Engineer: The target is bacterial arsenate reductase, with this sequence: MAVTLWHNPRCSKSRQTLALLQDRGIAVTVRDYQKQPPSMIELQDVLRKLGQPASTLLRWKDSDLPKNASENDILAALAANPKLIERPAVITDTAARIGRPPEAVLEIV

The starting minibinder is: SNYSEKEMEEIAREIFKLYIQNIGDPKKFAQAALEVVLKKKIVLEELDKIMAMVAKMTKQQGIPGGEEEADDIHEMMLIELEKQNQ

Co-folded model of the target and the binder:
């Protein structure tokens, strides 16, 4: 099972999530998603694996989007500006979780 | 580490006071907090512990969104430190 972390090293929750996975002996591919932005296809894949609305992946306080923005509007915003992506995200072959709290990612690994 | 747990708690209280003094101006808070970090030569591991204490203090005081605000300010301080090292 491949485990990928969309990581922001300046975010304490992201560092805590990485440490938690490493402490459990899980091999993690670390992606600095702000330097290597996810494609539209990758974002759609993560949203499908989250099984929740795109609003779950959006950092609302950094966004200009209205609360009633469509799924497509949110997706387009995330693709255009990776700083709007909530971190950390842990992605496996079949599932994804946001590490807020960090322990939530243990549900899928 | 240069600081004991008690000393880090005292530093966290100092930073929390700066947070209260600068409510509504996160850049001013981040800059003031960064000045404390630099003056006291706080290393990354100590800063993580101190800012976790600050976040906890916001929760204890019932400040809505304070934990996430403390996390965001922590990131802003790290960005500023990276700029100063360039």
């Amino acid at each position: 099972m491949a485990v990928t972390l969309w990581h922001n090293p300046r975010c304490s929750k992201s560092r805590q999530t990485l440490a938690l996975l490493q402490d459990r002996g899980i091999a993690v591919t670390v992606r600095d998603y702000q330097k290597q932005p996810p494609s539209m296809i990758e974002l759609q894949d993560v949203l499908r694996k989250l099984g929740q609305p795109a609003s779950t992946l959006l950092r609302w306080k950094d966004s200009d989007l209205p609360k009633n923005a469509s799924e497509n509007d949110i997706l387009a915003a995330l693709a255009a500006n990776p700083k709007l992506i909530e971190r950390p995200a842990v992605i496996t072959d079949t599932a994804a979780r946001i590490g807020r709290p960090p322990e939530a990612v243990l549900e899928i690994v | 580490s240069n600081y004991s747990e008690k000393e880090m708690e005292e530093i966290a209280r100092e930073i929390f006071k700066l947070y209260i003094q600068n409510i509504g101006d996160p850049k001013k808070f981040a800059q003031a907090a960064l000045e404390v970090v630099l003056k006291k030569k706080i290393v990354l591991e100590e800063l993580d512990k101190i800012m976790a204490m600050v976040a906890k203090m916001t929760k204890q005081q019932g400040i809505p969104g304070g934990e996430e605000e403390a996390d965001d300010i922590h990131e802003m301080m790290l960005i500023e430190l990276e700029k100063q090292n360039q």

Analyst: Every structure, gain and loss discussed here is a computational estimate, not a measurement.

Engineer: The first round is E75→A, in binder helix 4. E75 hydrogen-bonds to the target's N8, rests against R10 and forms a salt bridge with R87. Is the change predicted to improve binding, or is it a liability?

Analyst: It's a large predicted liability, and no reliable binding arrangement emerges. Alanine has neither the charge nor the reach for those contacts, which probably explains it.

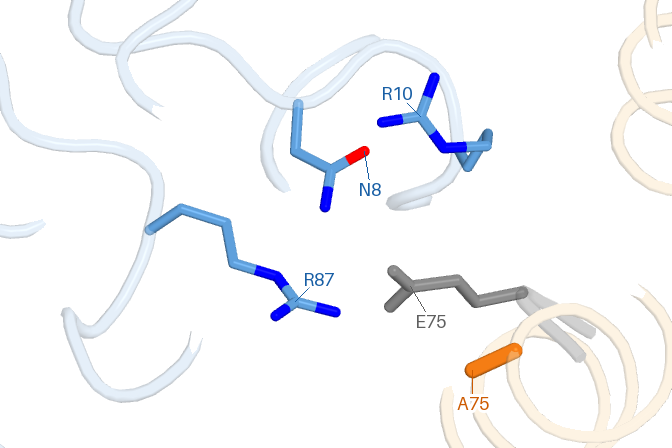
E75→A beside target N8, R10 and R87, with the old side chain gray, the new one orange and target residues blue. Throughout, dashed lines are the polar contacts of just the one model drawn; the description keeps to bonds found in a majority of the models.

Engineer: Next is D72→Q/E82→W, both in helix 4. D72 forms salt bridges with target R59 and K61, and E82 with R10. Does this tighten or loosen the modelled complex?

Analyst: It loosens the modelled complex greatly, leaving the binder's placement uncertain. Removing acids that face basic residues is the likely cause, though the two changes can't be judged separately.

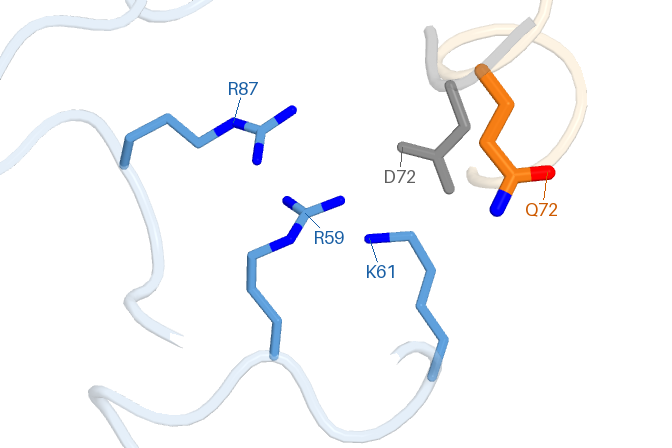
D72→Q with target R59, K61 and R87.

Engineer: E75→D/I79→E shortens the acid that meets target N8, R10 and R87, and replaces a helix 4 isoleucine lying against R10. Is that a predicted gain, loss or neutral for binding?

Analyst: A large predicted loss, without a dependable docked structure. Shorter reach at 75 or lost nonpolar contact at 79 could be responsible.

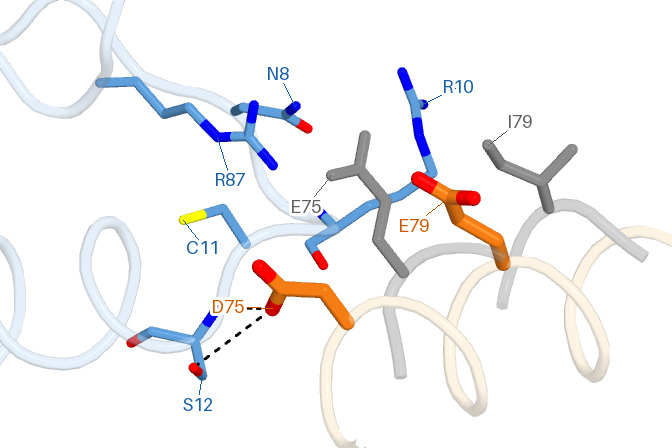
E75→D/I79→E with target N8, R10, C11, S12 and R87.

Engineer: E75→N offers an amide to those same partners, N8, R10 and R87. Tell me whether predicted affinity improves.

Analyst: No, predicted affinity drops sharply, and the binder finds no clear position. Asparagine can hydrogen-bond, but it is shorter and uncharged, so it presumably cannot hold target R87 as glutamate does.

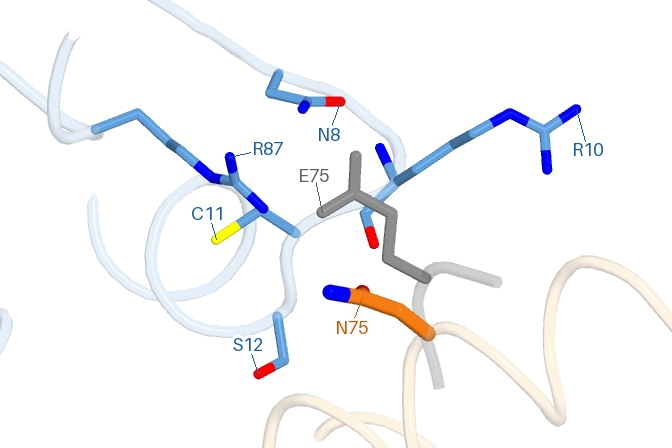
E75→N among target N8, R10, C11, S12 and R87.

Engineer: E75→N/I79→E takes the charge away from that site and puts one a helical turn along, where I79 touches target R10. Is this expected to help binding, or is it a liability?

Analyst: It's a severe predicted liability, again with no trustworthy arrangement. An acid at 79 apparently cannot stand in for the one at 75.

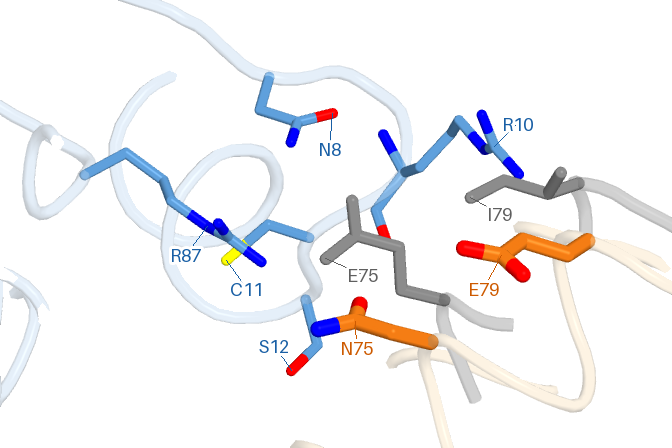
E75→N/I79→E with target N8, R10, C11, S12 and R87.

Engineer: Now L78→M/E82→N, in helix 4. L78 lies against target R10, while E82 pairs with its charge. Is the modelled complex tighter or looser?

Analyst: It is predicted to be looser, with a geometry too uncertain to read. Either change may weaken the hold on R10. The starting design remains the parent.

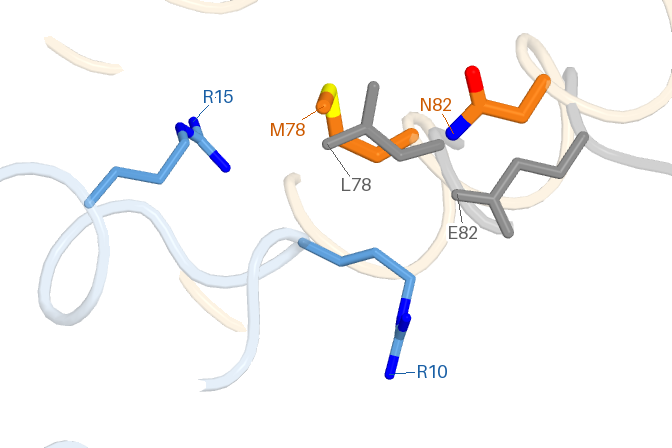
L78→M/E82→N near target R10 and R15.

Engineer: P26→E/V43→T alters helix 2 and a binder loop, respectively. Neither old residue contacts the target consistently. Label its predicted binding as gain, loss or neutral.

Analyst: A predicted gain, and both changes enter the parent. E26 forms a salt bridge with target K61, T43 makes no lasting contact, and binder D71 picks up a hydrogen bond to target S12. The new charge pair is a plausible reason, but neither change is tested alone.

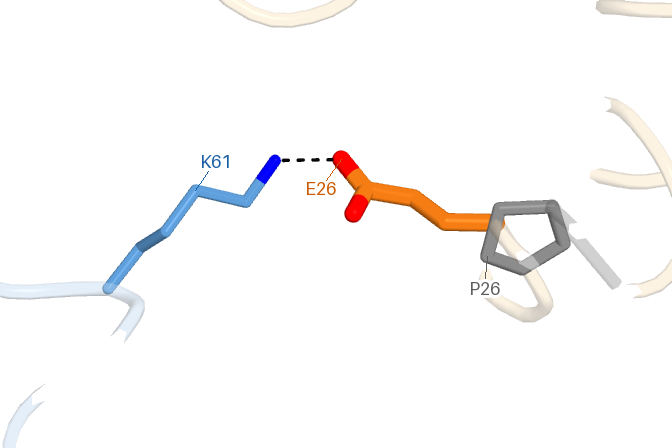
P26→E with target K61.

Engineer: H74→E replaces a helix 4 histidine that only grazes target S12 and R15. Does computed affinity improve?

Analyst: Yes, computed affinity improves greatly, making this the parent. E74 forms a salt bridge with R15, on a target helix. The benefit probably comes from turning a marginal contact into a charge pair. Binder L44 also settles against R15.

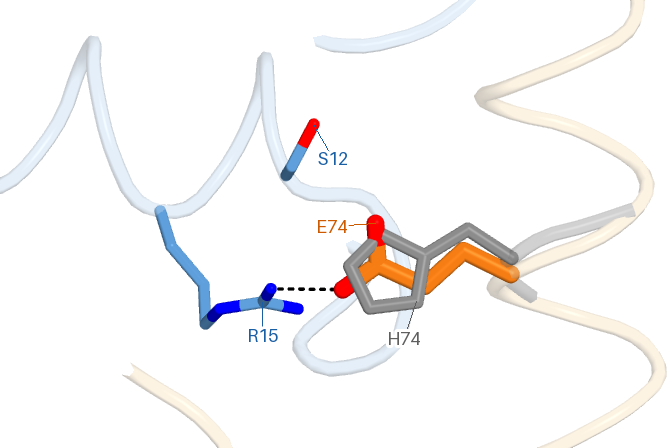
H74→E with target S12 and R15.

Engineer: In this parent, binder D72 pairs with target R59, K61 and R87. Is D72→Y a predicted improvement in binding or a liability?

Analyst: It's a predicted liability, so D72 stays. Tyrosine merely leans on K61. Binder E69 now pairs with K61, while binder D71 leaves target S12 and K13 for R59 and R87. Neighbouring acids seem to cover for the missing charge, but incompletely.

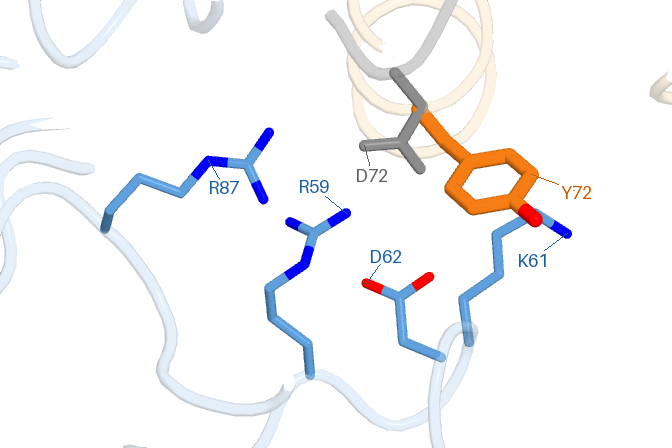
D72→Y with target R59, K61, D62 and R87.

Engineer: Next is E68→R/D71→E, in helix 4. E68 has no regular target partner, while D71 hydrogen-bonds to target S12 and forms salt bridges with K13 and R100. Does the modelled complex tighten or loosen?

Analyst: The modelled complex tightens, and both changes carry forward. R68 pairs with target E86, and E71 keeps K13 and R100 but not the S12 bond. R68 also sits near the positive target residues R59, R87 and R100, while binder D72 loses R87 and nears the negative target D62. The E86 pairing, the longer acid at 71, or both may outweigh those costs.

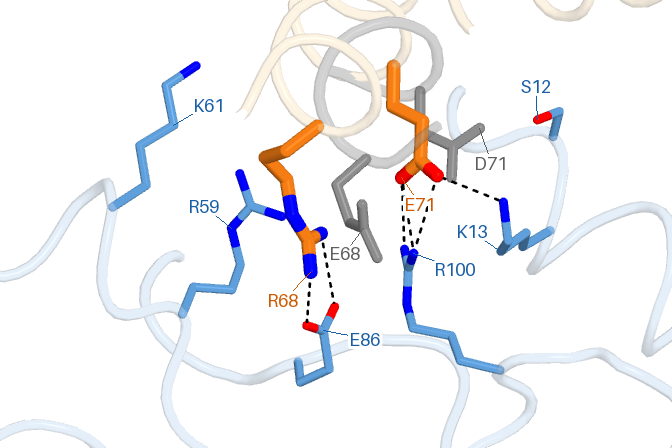
E68→R/D71→E with target S12, K13, R59, K61, E86 and R100.

Engineer: E71→F/L78→H replaces the acid bridging target K13 and R100, along with the leucine against R10. Gain, loss or neutral for predicted binding?

Analyst: A large predicted loss, with no convincing placement. Phenylalanine cannot form salt bridges, and histidine may fit R10 less well than leucine, but their shares are unknown.

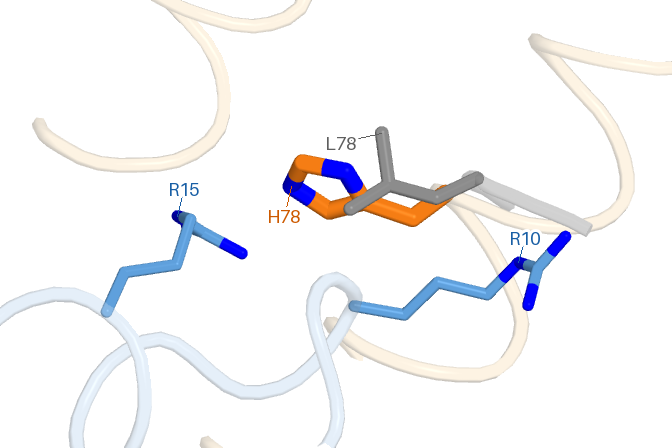
L78→H near target R10 and R15.

Engineer: This round takes E75→D alone, with E75 still contacting target N8, R10 and R87. Tell me whether expected affinity improves.

Analyst: No, expected affinity drops steeply. Yet D75 keeps those contacts and adds a salt bridge to R10. Binder D72 regains R87 and binder R68 is no longer near it, while binder E82 loses its bridge to R10. The contacts don't readily explain so large a drop. Perhaps the shorter side chain forces a poorer fit.

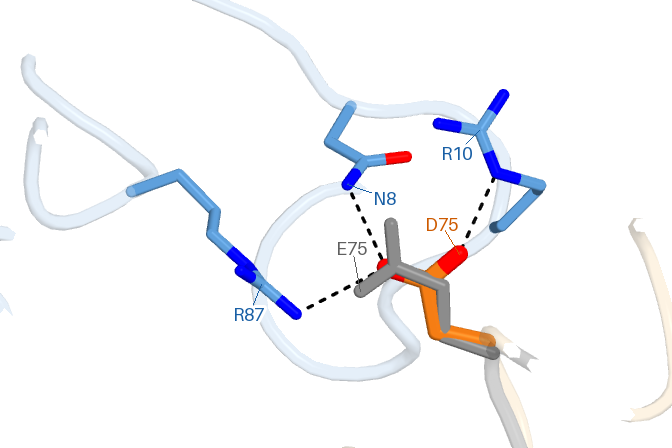
E75→D with target N8, R10 and R87.

Engineer: L44→Q/E71→H changes the helix 3 leucine resting on target R15 and the acid paired with K13 and R100. Does it improve modelled binding, or is it a liability?

Analyst: It's a major liability for modelled binding, and no credible complex results. Lost nonpolar packing and lost negative charge could both contribute.

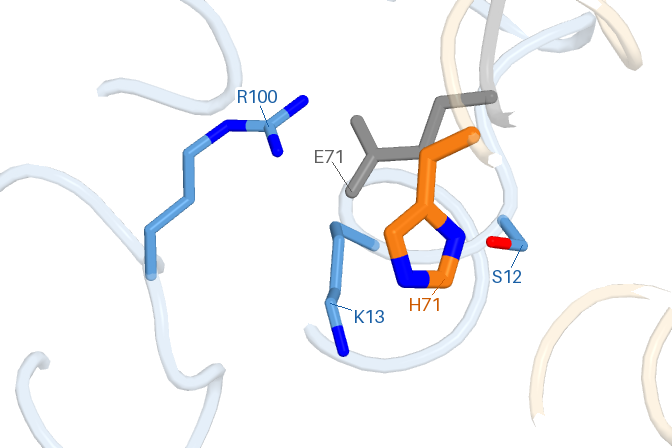
E71→H with target S12, K13 and R100.

Engineer: F29→T is in helix 2, where the phenylalanine has no persistent target contact. Does the computed complex tighten or loosen?

Analyst: The computed complex tightens, and T29 joins the parent. It has no persistent target contact either, so the interface offers no explanation. An effect on the binder's own packing is possible.

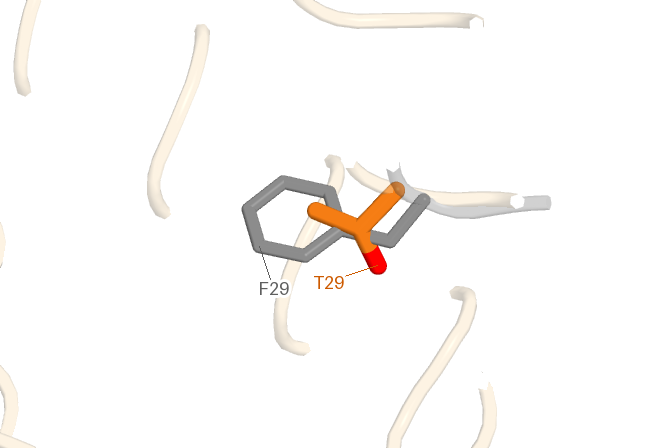
F29→T, with no target residue near enough to draw.

Engineer: L44→D puts an acid where the helix 3 leucine meets target R15. Label the predicted effect on binding: gain, loss or neutral.

Analyst: A large predicted loss. D44 makes no stable target contact, and binder D48 stops touching target S12. Leucine probably suits the nonpolar stretch of the arginine side chain, whereas a short acid may be unable to reach its charged tip.

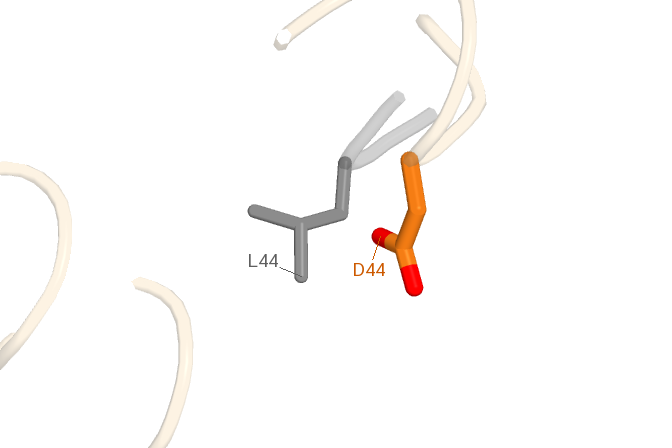
L44→D, with the old binder overlaid on the new pose and no target residue near enough to draw.

Engineer: Now D48→K/D72→Q. D48, in helix 3, touches target S12 and pairs with R15. D72 pairs with target R59 and K61, close to the like charge of D62. Does predicted affinity improve?

Analyst: No, predicted affinity falls heavily, and the docking is unresolved. Lysine may repel R15, and glutamine gives up the charge at 72, but this round doesn't separate the two.

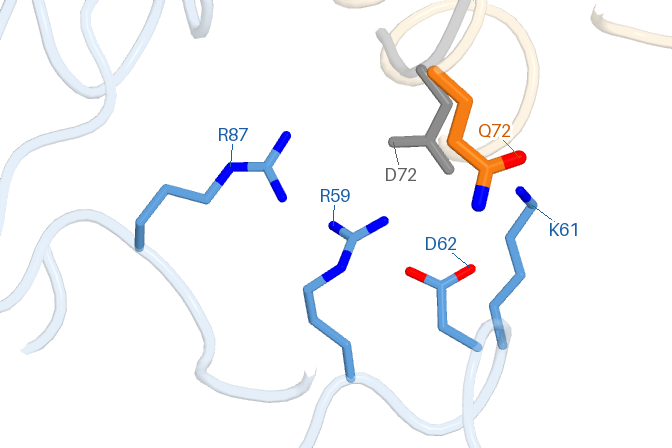
D72→Q, with the variant overlaid on the earlier design's pose beside target R59, K61, D62 and R87.

Engineer: Which design is best overall?

Analyst: The one carrying P26→E/F29→T/V43→T/E68→R/D71→E/H74→E, which is predicted to bind far better than the start. Its sequence is: SNYSEKEMEEIAREIFKLYIQNIGDEKKTAQAALEVVLKKKITLEELDKIMAMVAKMTKQQGIPGGEREAEDIEEMMLIELEKQNQ

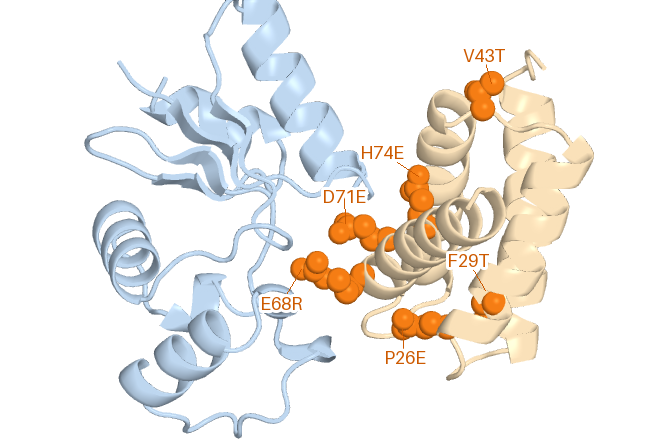
The whole final complex, with the target pale blue, the binder pale orange and side chains that differ from the start as orange spheres.

Engineer: What does this target want from a binder?

Analyst: The predictions favor an acidic face, mostly on helix 4, matched to the target's arginines and lysines. The clearest preference is glutamate at binder position 75, against target loop residues N8, R10 and R87, where even aspartate fares much worse. Single changes also support glutamate at 74 for target R15, aspartate at 72 for R59 and K61, nonpolar leucine at 44 against R15, and threonine at 29, for reasons unclear.

Other preferences rest on paired changes and are less certain. They include binder acids at 26 for target K61, at 48 for R15, at 71 for K13 and R100, and at 82 for R10. Binder R68 meets target E86, while binder L78 and I79 give target R10 a nonpolar surface.

The predictions argue against shortening binder E75, swapping paired acids for neutral, aromatic or positive side chains, and assuming that every nonpolar residue beside a target arginine would be better as an acid.